# Antibody variants against a putative quinol monooxygenase

The target is a putative quinol monooxygenase from Robiginitalea.

Target sequence: MKQLDATARFRIKPGQMEPFKKIAAQMIAAVQEKELGAGCLRYDWFYNEELSECLVREIYRDSAAVLQHMENVGPMLGQLLTISELSLQACGTPSEELKKASEGMAITYYHFEAGA

Starting Fv, with heavy (HC) and light (LC) chains each numbered sequentially: VH: DVQLQESGPSLVKPSQTLSLTCSVTGDSIILFFWSWIRKFPGNRLEYMGYVFKDGSAIYNPSLKSRISITRDTSKNQYYLDLNSVTTEDTATYYCANLFLSYWGQGTLVTVSA VL: DIVLTQSPATLSVTPGNSVSLSCRASQSVSNNLHWYQQKSHESPRLLIKAASQRLSGIPSRFSGSGSGTDFTLSINSVETEDFGMYFCQQFILFPFTFGGGTKLEIK

Co-folded model of the target and the binder:
Amino acid sequence: MKQLDATARFRIKPGQMEPFKKIAAQMIAAVQEKELGAGCLRYDWFYNEELSECLVREIYRDSAAVLQHMENVGPMLGQLLTISELSLQACGTPSEELKKASEGMAITYYHFEAGA
Amino acid sequence: DVQLQESGPSLVKPSQTLSLTCSVTGDSIILFFWSWIRKFPGNRLEYMGYVFKDGSAIYNPSLKSRISITRDTSKNQYYLDLNSVTTEDTATYYCANLFLSYWGQGTLVTVSA
Amino acid sequence: DIVLTQSPATLSVTPGNSVSLSCRASQSVSNNLHWYQQKSHESPRLLIKAASQRLSGIPSRFSGSGSGTDFTLSINSVETEDFGMYFCQQFILFPFTFGGGTKLEIK
Repeated sequence: MKQLDATARFRIKPGQMEPFKKIAAQMIAAVQEKELGAGCLRYDWFYNEELSECLVREIYRDSAAVLQHMENVGPMLGQLLTISELSLQACGTPSEELKKASEGMAITYYHFEAGA
Repeated sequence: DVQLQESGPSLVKPSQTLSLTCSVTGDSIILFFWSWIRKFPGNRLEYMGYVFKDGSAIYNPSLKSRISITRDTSKNQYYLDLNSVTTEDTATYYCANLFLSYWGQGTLVTVSA
Repeated sequence: DIVLTQSPATLSVTPGNSVSLSCRASQSVSNNLHWYQQKSHESPRLLIKAASQRLSGIPSRFSGSGSGTDFTLSINSVETEDFGMYFCQQFILFPFTFGGGTKLEIK
């Protein structure tokens, strides 16, 4: 179907790494409980402490799964936006519904051309 | 499409609570966060805060003890309460989504005795 | 809070000429800088997101450039409907903040 592969990049405000990781743990738990193995196919969090950055590698079955994810983690994402900056890159074709939900965000969509 | 409309009083007395409603019509399922923004005389804009569908909210620290943003999902309505207002709270108030791609038309609130 | 400084405060232009509006941030906002237009008696309208990404329905005469701390909104061949206020805004760090605006007016 219309799989979406996303990478979220967080640049964490000075002194906020530990609060950030606490919120991240809550988000991971929610995905494990509600989404993993259903709409969410990958949800991995990677840190570079020297750069104060976090990358989240995400794969969703389709745009509806992404919308469900946004609903499930919305409060925690809202908290992260107070202590970090977010940019998003997404590979795949979003539905019109997902485009509207993400309009105004600093997100870049890449369409599929070829693969192995 | 999604449409947002602010409503409430146009005049509020100092020390009172300013209370506004944002009514949402159309396909609101795609908007998970709702925010309030105000524009002061002189064109200064301030992002006041936002609320998620579950009622959790984040507020601009400059307003922290005075502001409350709430919602009633059964009515598709979101609310702003700003306590202990002064004349410096006179502004045009807008409701919008988190990333400000959808805006209401705005409502002018004057705070004067 | 991140301060955004817009210049000039007022820009007078004859329709048909091209203009550039400046926004400078007090610290890097990467590309997370957005441009809004507000005409008289209207709510703000998002024109450009992420420094350079024009929203659907925005005329191609509008373009954005820059990254880090220095950003420019360019309008090629200004039309009469373009007059009004222009604001830059950052979504890099809460509280999200706006520039003071540039008024684009007829010369």

Every structure and outcome here comes from computational prediction, with no assay behind it.

## HC CDR1 and CDR2, with LC CDR3

The first variant changes HC phenylalanine 32 to valine. The ring lies across Leu67, Met70 and Glu71 on a target helix. With valine, the binder is predicted to grip the target worse, so the starting design remains the incumbent, the best so far. Val32 reaches only Glu71, and HC Phe52 shifts from target Glu71 to Gly78. Valine is probably too short to cover the hydrophobic leucine and methionine.

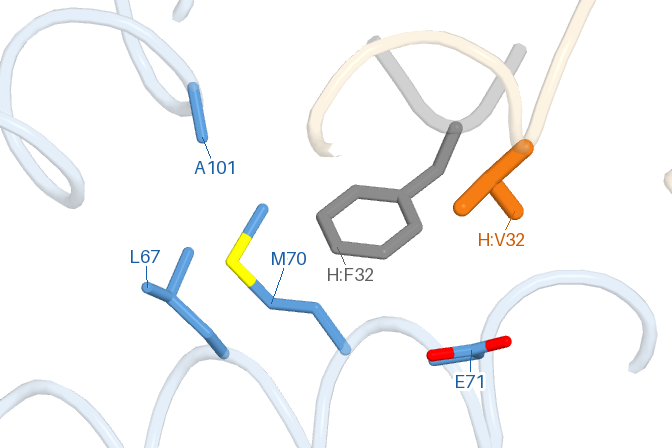
HC phenylalanine 32 to valine near target Leu67, Met70 and Glu71, with the old side chain gray, the new one orange and target residues blue. These views use one predicted model apiece and draw its polar contacts as dashes; the text goes by what most predictions agree on, which may be fewer bonds.

Next come HC phenylalanine 33 to proline and HC phenylalanine 52 to threonine. Phe33 rests on target Gly74, while Phe52 covers Glu71, Gly74 and Pro75. Here's what the pair does: it sharply lowers predicted affinity, and the incumbent stays. The complex cannot be placed reliably. Glycine leaves a helix surface open for a flat ring, so losing both rings may strip that cover, though either mutation could be responsible.

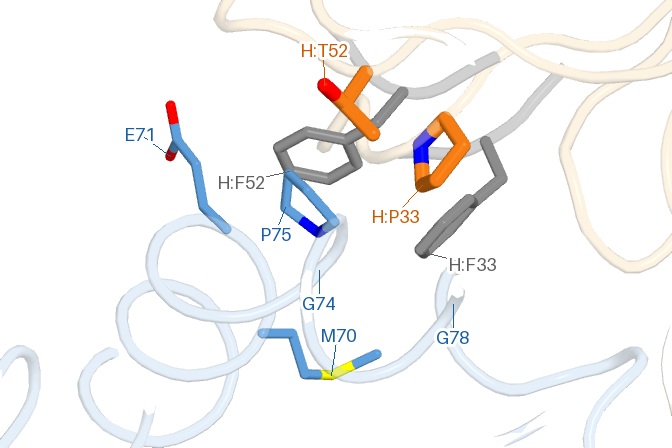
HC phenylalanine 33 to proline and phenylalanine 52 to threonine, by target Glu71, Gly74 and Pro75.

A broader variant takes HC isoleucine 30 to proline, HC serine 56 to threonine, LC isoleucine 92 to serine and LC leucine 93 to isoleucine. On the target, Ile30 touches Lys100 and Ala101, Ser56 grazes Pro75, Ile92 meets Glu85, and Leu93 contacts Lys13 and Ser84. The way I see it, this is a large predicted gain for binding, and all four mutations enter the incumbent.

Pro30 now meets target Leu67 and Glu97, while HC Ile29 takes over Lys100. Thr56 settles against Pro75, Ser92 stays on Glu85, and Ile93 keeps Lys13. LC Ser30 and Asn32 both gain hydrogen bonds to Glu85. A more polar setting plausibly suits that carboxylate, but no single mutation can claim the credit.

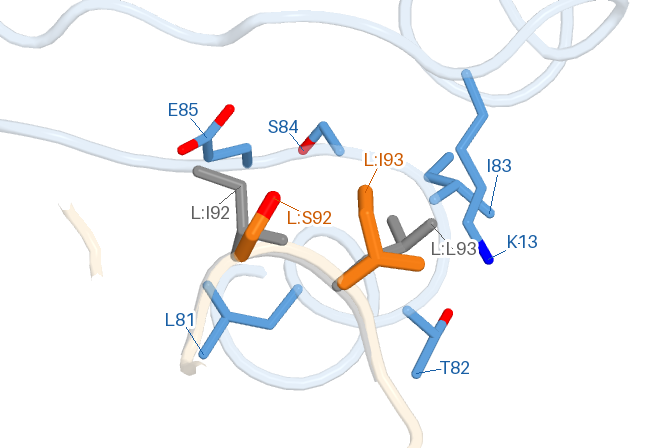
LC isoleucine 92 to serine and leucine 93 to isoleucine, beside target Lys13, Ser84 and Glu85.

## The Glu85 strand and the Gly104 loop

LC lysine 49 to histidine is paired with LC serine 92 to lysine. Lys49, a framework residue, touches target Gly104 and hydrogen-bonds to the Met105 backbone; Ser92 adjoins Glu85. With these applied, binding is predicted to be greatly reduced, and neither is kept. No dependable arrangement of the complex emerges. Histidine may lack the reach of Lys49, or the new lysine may be too bulky despite its complementary charge.

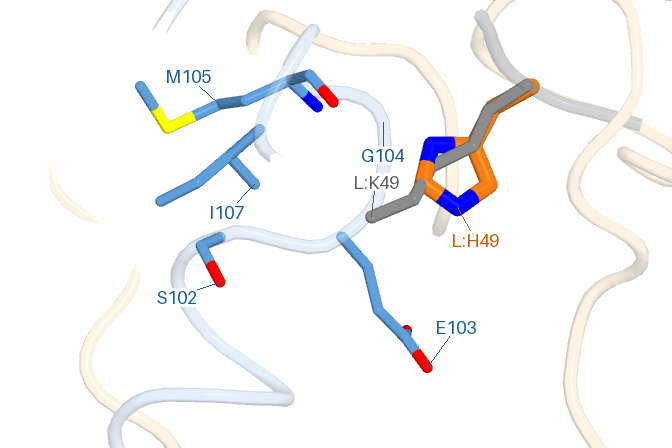
LC lysine 49 to histidine, beside target Glu103, Gly104 and Met105.

The next variant combines HC phenylalanine 32 to lysine, HC phenylalanine 52 to threonine, HC phenylalanine 99 to glutamine and LC serine 92 to tyrosine. Phe32 and Phe52 cover the target helix between Leu67 and Pro75, Phe99 lies against Gly104 and Met105, and Ser92 faces Glu85. The resulting binder is expected to grip far worse, leaving the incumbent in place. Its docking is too uncertain to read. Replacing three rings with polar side chains probably sacrifices much hydrophobic burial, though the tyrosine may contribute too.

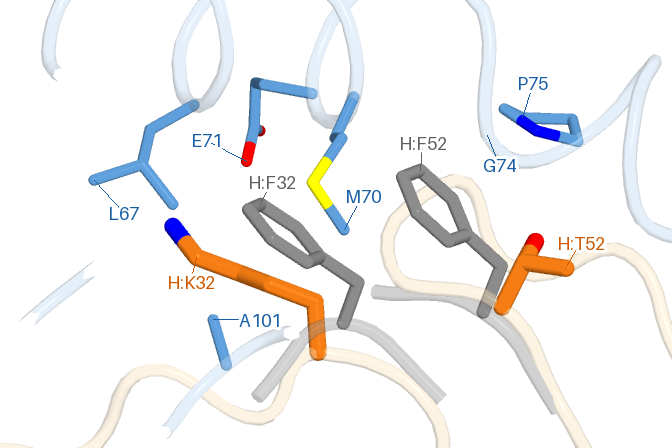
HC phenylalanine 32 to lysine and phenylalanine 52 to threonine, overlaid on the earlier pose near target Leu67, Met70, Glu71, Gly74 and Pro75.

LC asparagine 32 to histidine replaces a side chain that hydrogen-bonds to target Glu85. Here's what it does: it raises predicted affinity, and His32 joins the incumbent. The imidazole contacts Glu85, Leu86 and Ala106 and hydrogen-bonds to the Leu86 backbone. HC Leu98 gains target Leu81, LC Phe91 gains Ala106 and LC Ile93 gains Glu85, while LC Gln53 loses its bond to Thr108. The likely advantage is a polar ring broad enough to span strand and loop.

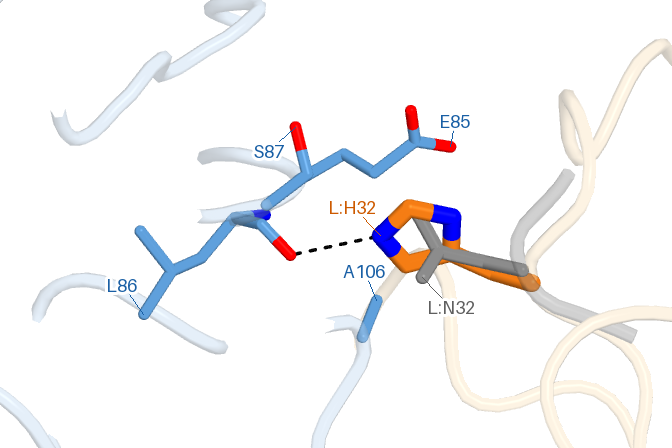
LC asparagine 32 to histidine, among target Glu85, Leu86 and Ala106.

Now take HC phenylalanine 32 to tyrosine with HC phenylalanine 99 to valine. Phe32 covers target Leu67, Met70 and Glu71; Phe99 now touches Leu81 as well as Gly104 and Met105. To my eye this is a large predicted loss, and the incumbent stands. Tyr32 keeps its contacts and adds a hydrogen bond to the Leu67 backbone, while Val99 and HC Leu98 both lose Leu81. Valine may underfill its site, or the hydroxyl may disturb the fit; an added hydrogen bond is no guarantee.

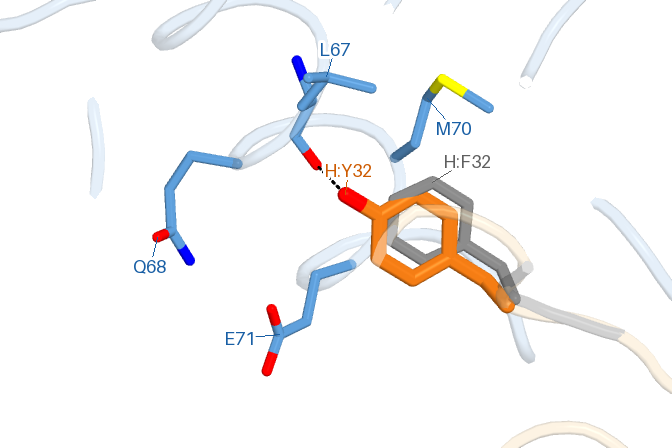
HC phenylalanine 32 to tyrosine, next to target Leu67, Met70 and Glu71.

LC lysine 49 to glutamate comes with LC isoleucine 93 to leucine. Lys49 currently bonds to the target backbone at Glu103 and Met105, and Ile93 touches Lys13, Ser84 and Glu85. With both applied, modelled binding is reduced, so they are dropped. Glu49 bonds to the Gly104 backbone instead, Leu93 loses Glu85, and LC His32 loses Ala106. A negative charge near target Glu103 is a plausible liability, although the leucine may share the cost.

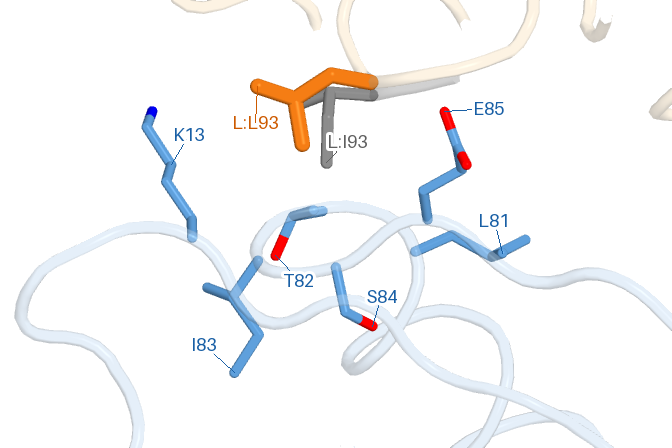
LC isoleucine 93 to leucine, facing target Lys13, Ser84 and Glu85.

## The CDR2 loops and their neighbours

LC serine 52 to threonine alters a residue with no persistent target contact. With it, the binder is predicted to grip about the same, and the incumbent keeps serine. Threonine also stays clear of the target, so its methyl presumably has nothing to bury.

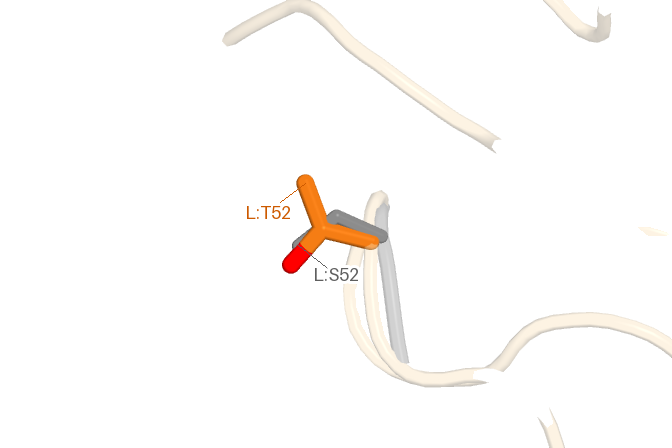
LC serine 52 to threonine, with no target residue near enough to draw.

HC proline 30 to leucine accompanies HC tyrosine 50 to glutamine. Pro30 touches target Leu67 and Glu97; Tyr50 lies against Gly78 and hydrogen-bonds to its backbone. Here's what they do: they lower predicted affinity, and the incumbent holds. Leu30 only brushes Ala101, and Gln50 disengages. HC Ile29 loses target Lys100, and HC Asp27 approaches the like-charged Glu97. Either a rearranged CDR1 or the missing tyrosine could account for the decline.

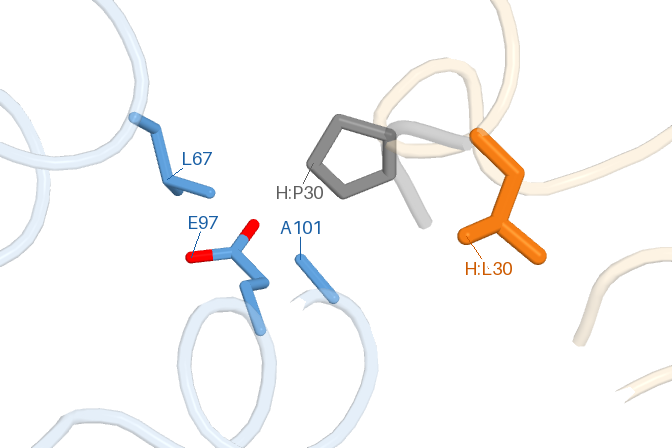
HC proline 30 to leucine, near target Leu67, Glu97 and Ala101.

Next are HC lysine 53 to isoleucine and HC leucine 98 to phenylalanine. Lys53 forms a salt bridge with target Glu71, and Leu98 touches Leu81. I read this as a major predicted loss for binding, so neither goes forward. Both replacements still touch the same partners, but the salt bridge is gone. Leaving Glu71 without that countercharge is the readiest explanation, though crowding by Phe98 cannot be excluded.

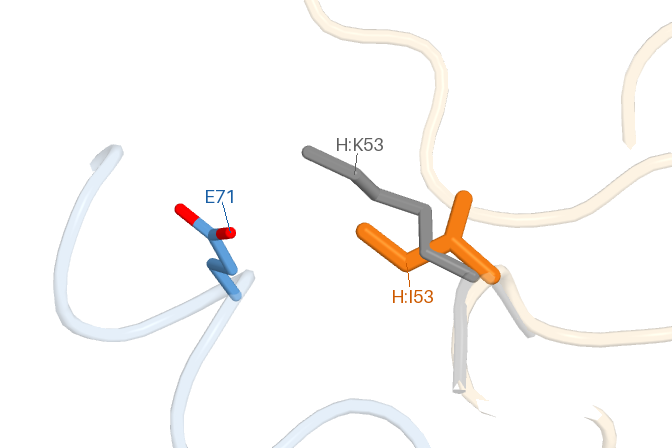
HC lysine 53 to isoleucine, opposite target Glu71.

HC threonine 56 to leucine is combined with LC serine 92 to asparagine. Thr56 rests against target Pro75, and Ser92 now hydrogen-bonds to Glu85. With these applied, binding is expected to fall steeply, and the incumbent is unchanged. Leu56 adds Gln79 and Asn92 keeps the Glu85 bond, so the direct contacts explain little. However, LC Ser30 loses its bonds to target Arg11 and Glu85, and HC Leu98 loses Leu81, suggesting that the larger side chains displace their neighbours.

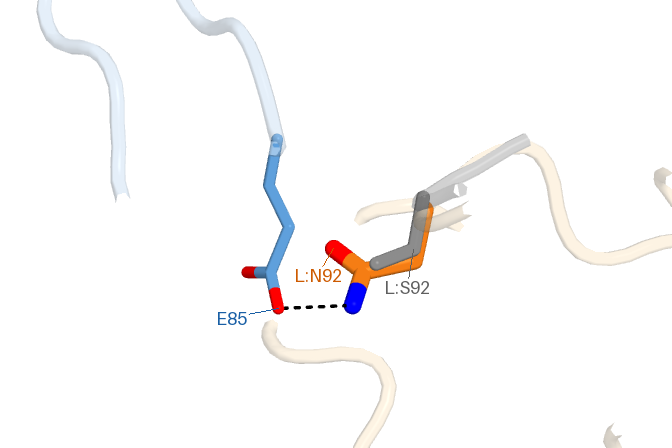
LC serine 92 to asparagine, beside target Glu85.

HC isoleucine 58 to glutamine changes a side chain touching target Gln79. With glutamine, the binder's predicted grip is about the same, and isoleucine is retained. Gln58 contacts Thr82 instead. This polar stretch of helix apparently accepts either kind of side chain.

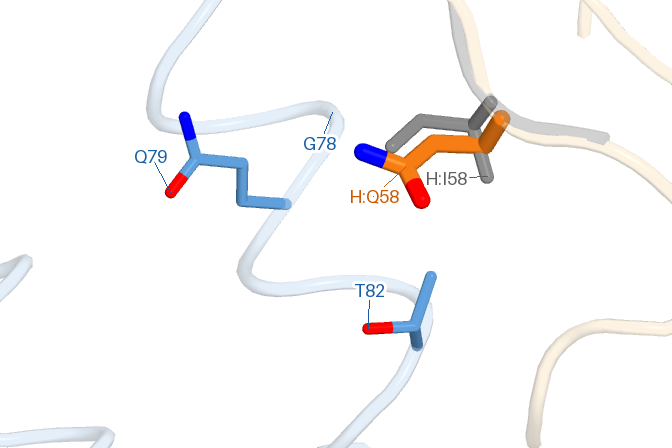
HC isoleucine 58 to glutamine, near target Gly78, Gln79 and Thr82.

HC phenylalanine 52 to isoleucine replaces the ring over target Glu71, Gly74 and Pro75. Here's its effect: predicted affinity drops sharply, and the incumbent keeps the ring. Ile52 holds Gly74 and Pro75 but misses Glu71. HC Thr56, Ile58 and Leu98 also lose target Pro75, Gln79 and Leu81, respectively. Hydrophobicity alone seems insufficient; a broad, flat face probably seats this whole region against the helix.

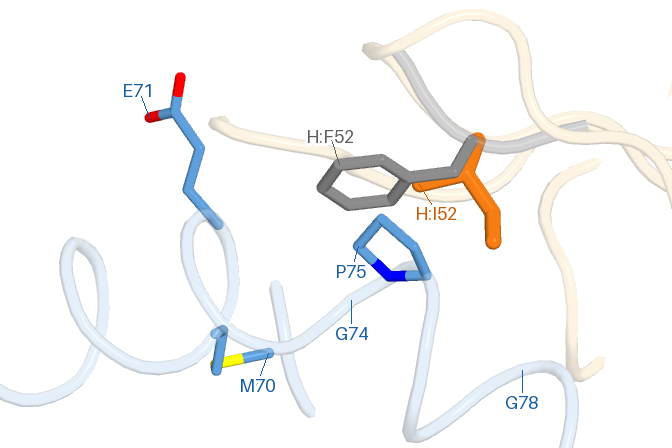
HC phenylalanine 52 to isoleucine, over target Glu71, Gly74 and Pro75.

## The CDR3 loops and surrounding positions

This variant takes HC threonine 56 to serine, LC histidine 32 to asparagine, LC serine 92 to threonine and LC phenylalanine 94 to leucine. Thr56 touches target Pro75, His32 spans Glu85, Leu86 and Ala106, and Ser92 bonds to Glu85. Phe94 touches Thr82 and makes a backbone-to-backbone hydrogen bond with Leu81. As I see it, the set is a large predicted loss, and none is adopted.

Thr92 and Leu94 preserve their hydrogen bonds, but Ser56 and Asn32 only skim their partners, and HC Phe33 and Tyr50 lose target Gly78. Undoing the earlier histidine gain probably contributes, though it need not explain everything.

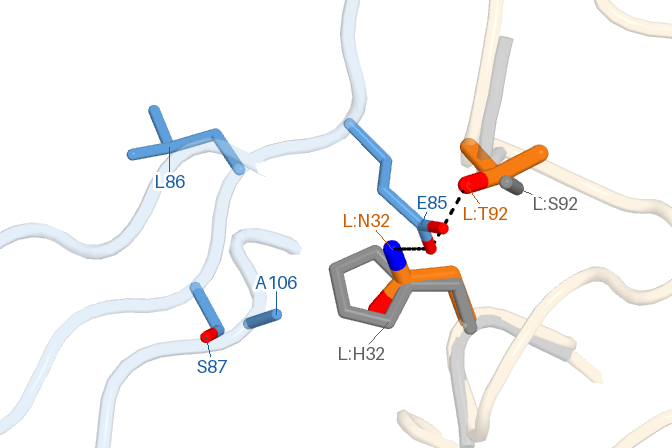
LC histidine 32 to asparagine and serine 92 to threonine, by target Glu85, Leu86 and Ala106.

HC tryptophan 34 to isoleucine comes with HC serine 101 to alanine. Trp34 has no lasting target contact, while Ser101 touches target Glu103. With the pair applied, predicted binding is enhanced, and both enter the incumbent. Ile34 remains off the interface and Ala101 still touches Glu103. HC Asn97 gains a hydrogen bond to the Glu103 backbone, and HC Tyr102 contacts Lys100 and bonds to its backbone. Meanwhile HC Pro30 loses Leu67, and LC Lys49 loses its Met105 bond. The benefit looks indirect, perhaps a resettling of HC CDR3 caused by either mutation.

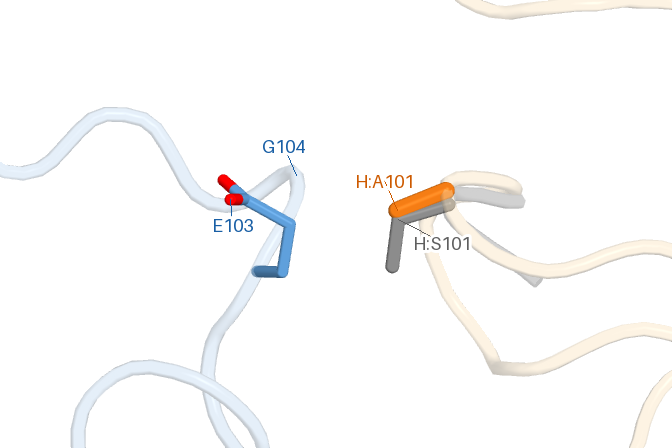
HC serine 101 to alanine, beside target Glu103 and Gly104.

HC phenylalanine 99 to tyrosine adds a hydroxyl to the ring touching target Leu81, Gly104 and Met105. The binder is predicted to grip about as well, so the incumbent keeps phenylalanine. Tyr99 retains Gly104 and Met105 but loses Leu81, and LC His32 loses its Leu86 hydrogen bond. Those two contacts appear dispensable while a ring still covers the loop.

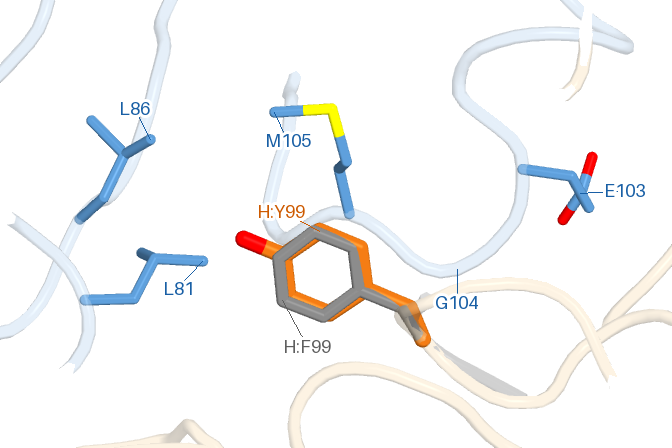
HC phenylalanine 99 to tyrosine, among target Leu81, Gly104 and Met105.

LC glutamine 53 to tryptophan is paired with LC serine 92 to glycine. Gln53 grazes target Ile107 and Thr108, and Ser92 hydrogen-bonds to Glu85. Here's what they do: they greatly lower predicted affinity, and the incumbent stays. Trp53 only brushes Thr108, and Gly92 loses the Glu85 bond. LC Phe94 trades its backbone bond to target Leu81 for one to Lys13. Glycine may loosen LC CDR3, although tryptophan's share is unresolved.

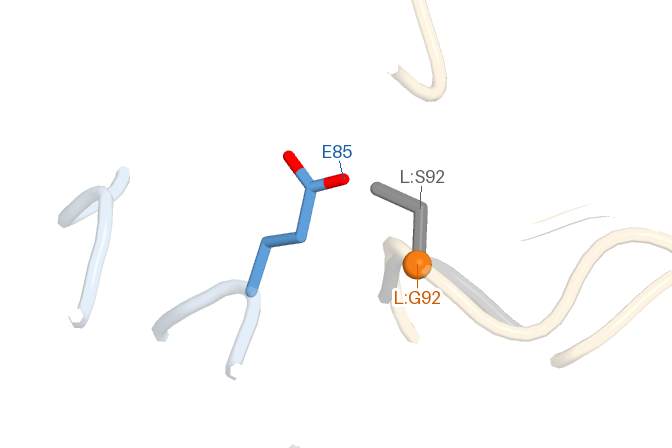
LC serine 92 to glycine, next to target Glu85.

## What this target wants

The best design carries HC Pro30, Ile34, Thr56 and Ala101, with LC His32, Ser92 and Ile93. Its interface is confidently modelled, and it is predicted to bind far better than the start.

Final sequence: VH: DVQLQESGPSLVKPSQTLSLTCSVTGDSIPLFFISWIRKFPGNRLEYMGYVFKDGTAIYNPSLKSRISITRDTSKNQYYLDLNSVTTEDTATYYCANLFLAYWGQGTLVTVSA VL: DIVLTQSPATLSVTPGNSVSLSCRASQSVSNHLHWYQQKSHESPRLLIKAASQRLSGIPSRFSGSGSGTDFTLSINSVETEDFGMYFCQQFSIFPFTFGGGTKLEIK

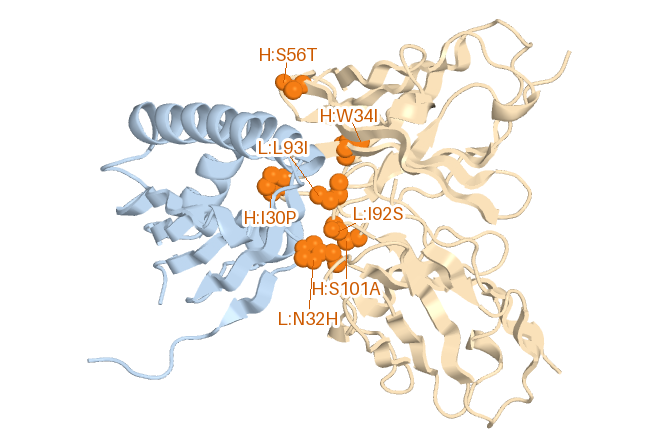
The final complex, with the target pale blue, the binder pale orange and side chains that differ from the start as orange spheres.

The predictions favor aromatic cover along the target helix: HC Phe32 over Leu67 and Met70, and HC Phe52 over Glu71, Gly74 and Pro75. A smaller aliphatic residue at either position is by itself enough to weaken modelled binding. HC Phe33 and Tyr50 extend that cover to Gly78, and HC Phe99, or equally tyrosine, covers the Gly104 loop.

Around target Glu85 they favor polar partners: LC His32, whose advantage over asparagine is shown alone, and small hydrogen-bonding serines at LC 30 and 92. Every replacement of Ser92 fares much worse, though always alongside other mutations. Similarly indirect evidence supports lysines at HC 53 and LC 49, which end up paired with target Glu71 and Glu103.

HC 58 and LC 52 tolerate the substitutions tried. The changes to avoid, on these predictions, are shrinking the helix-facing rings, removing the countercharges to the target's glutamates, and disturbing the hydrogen bonds around its Glu85.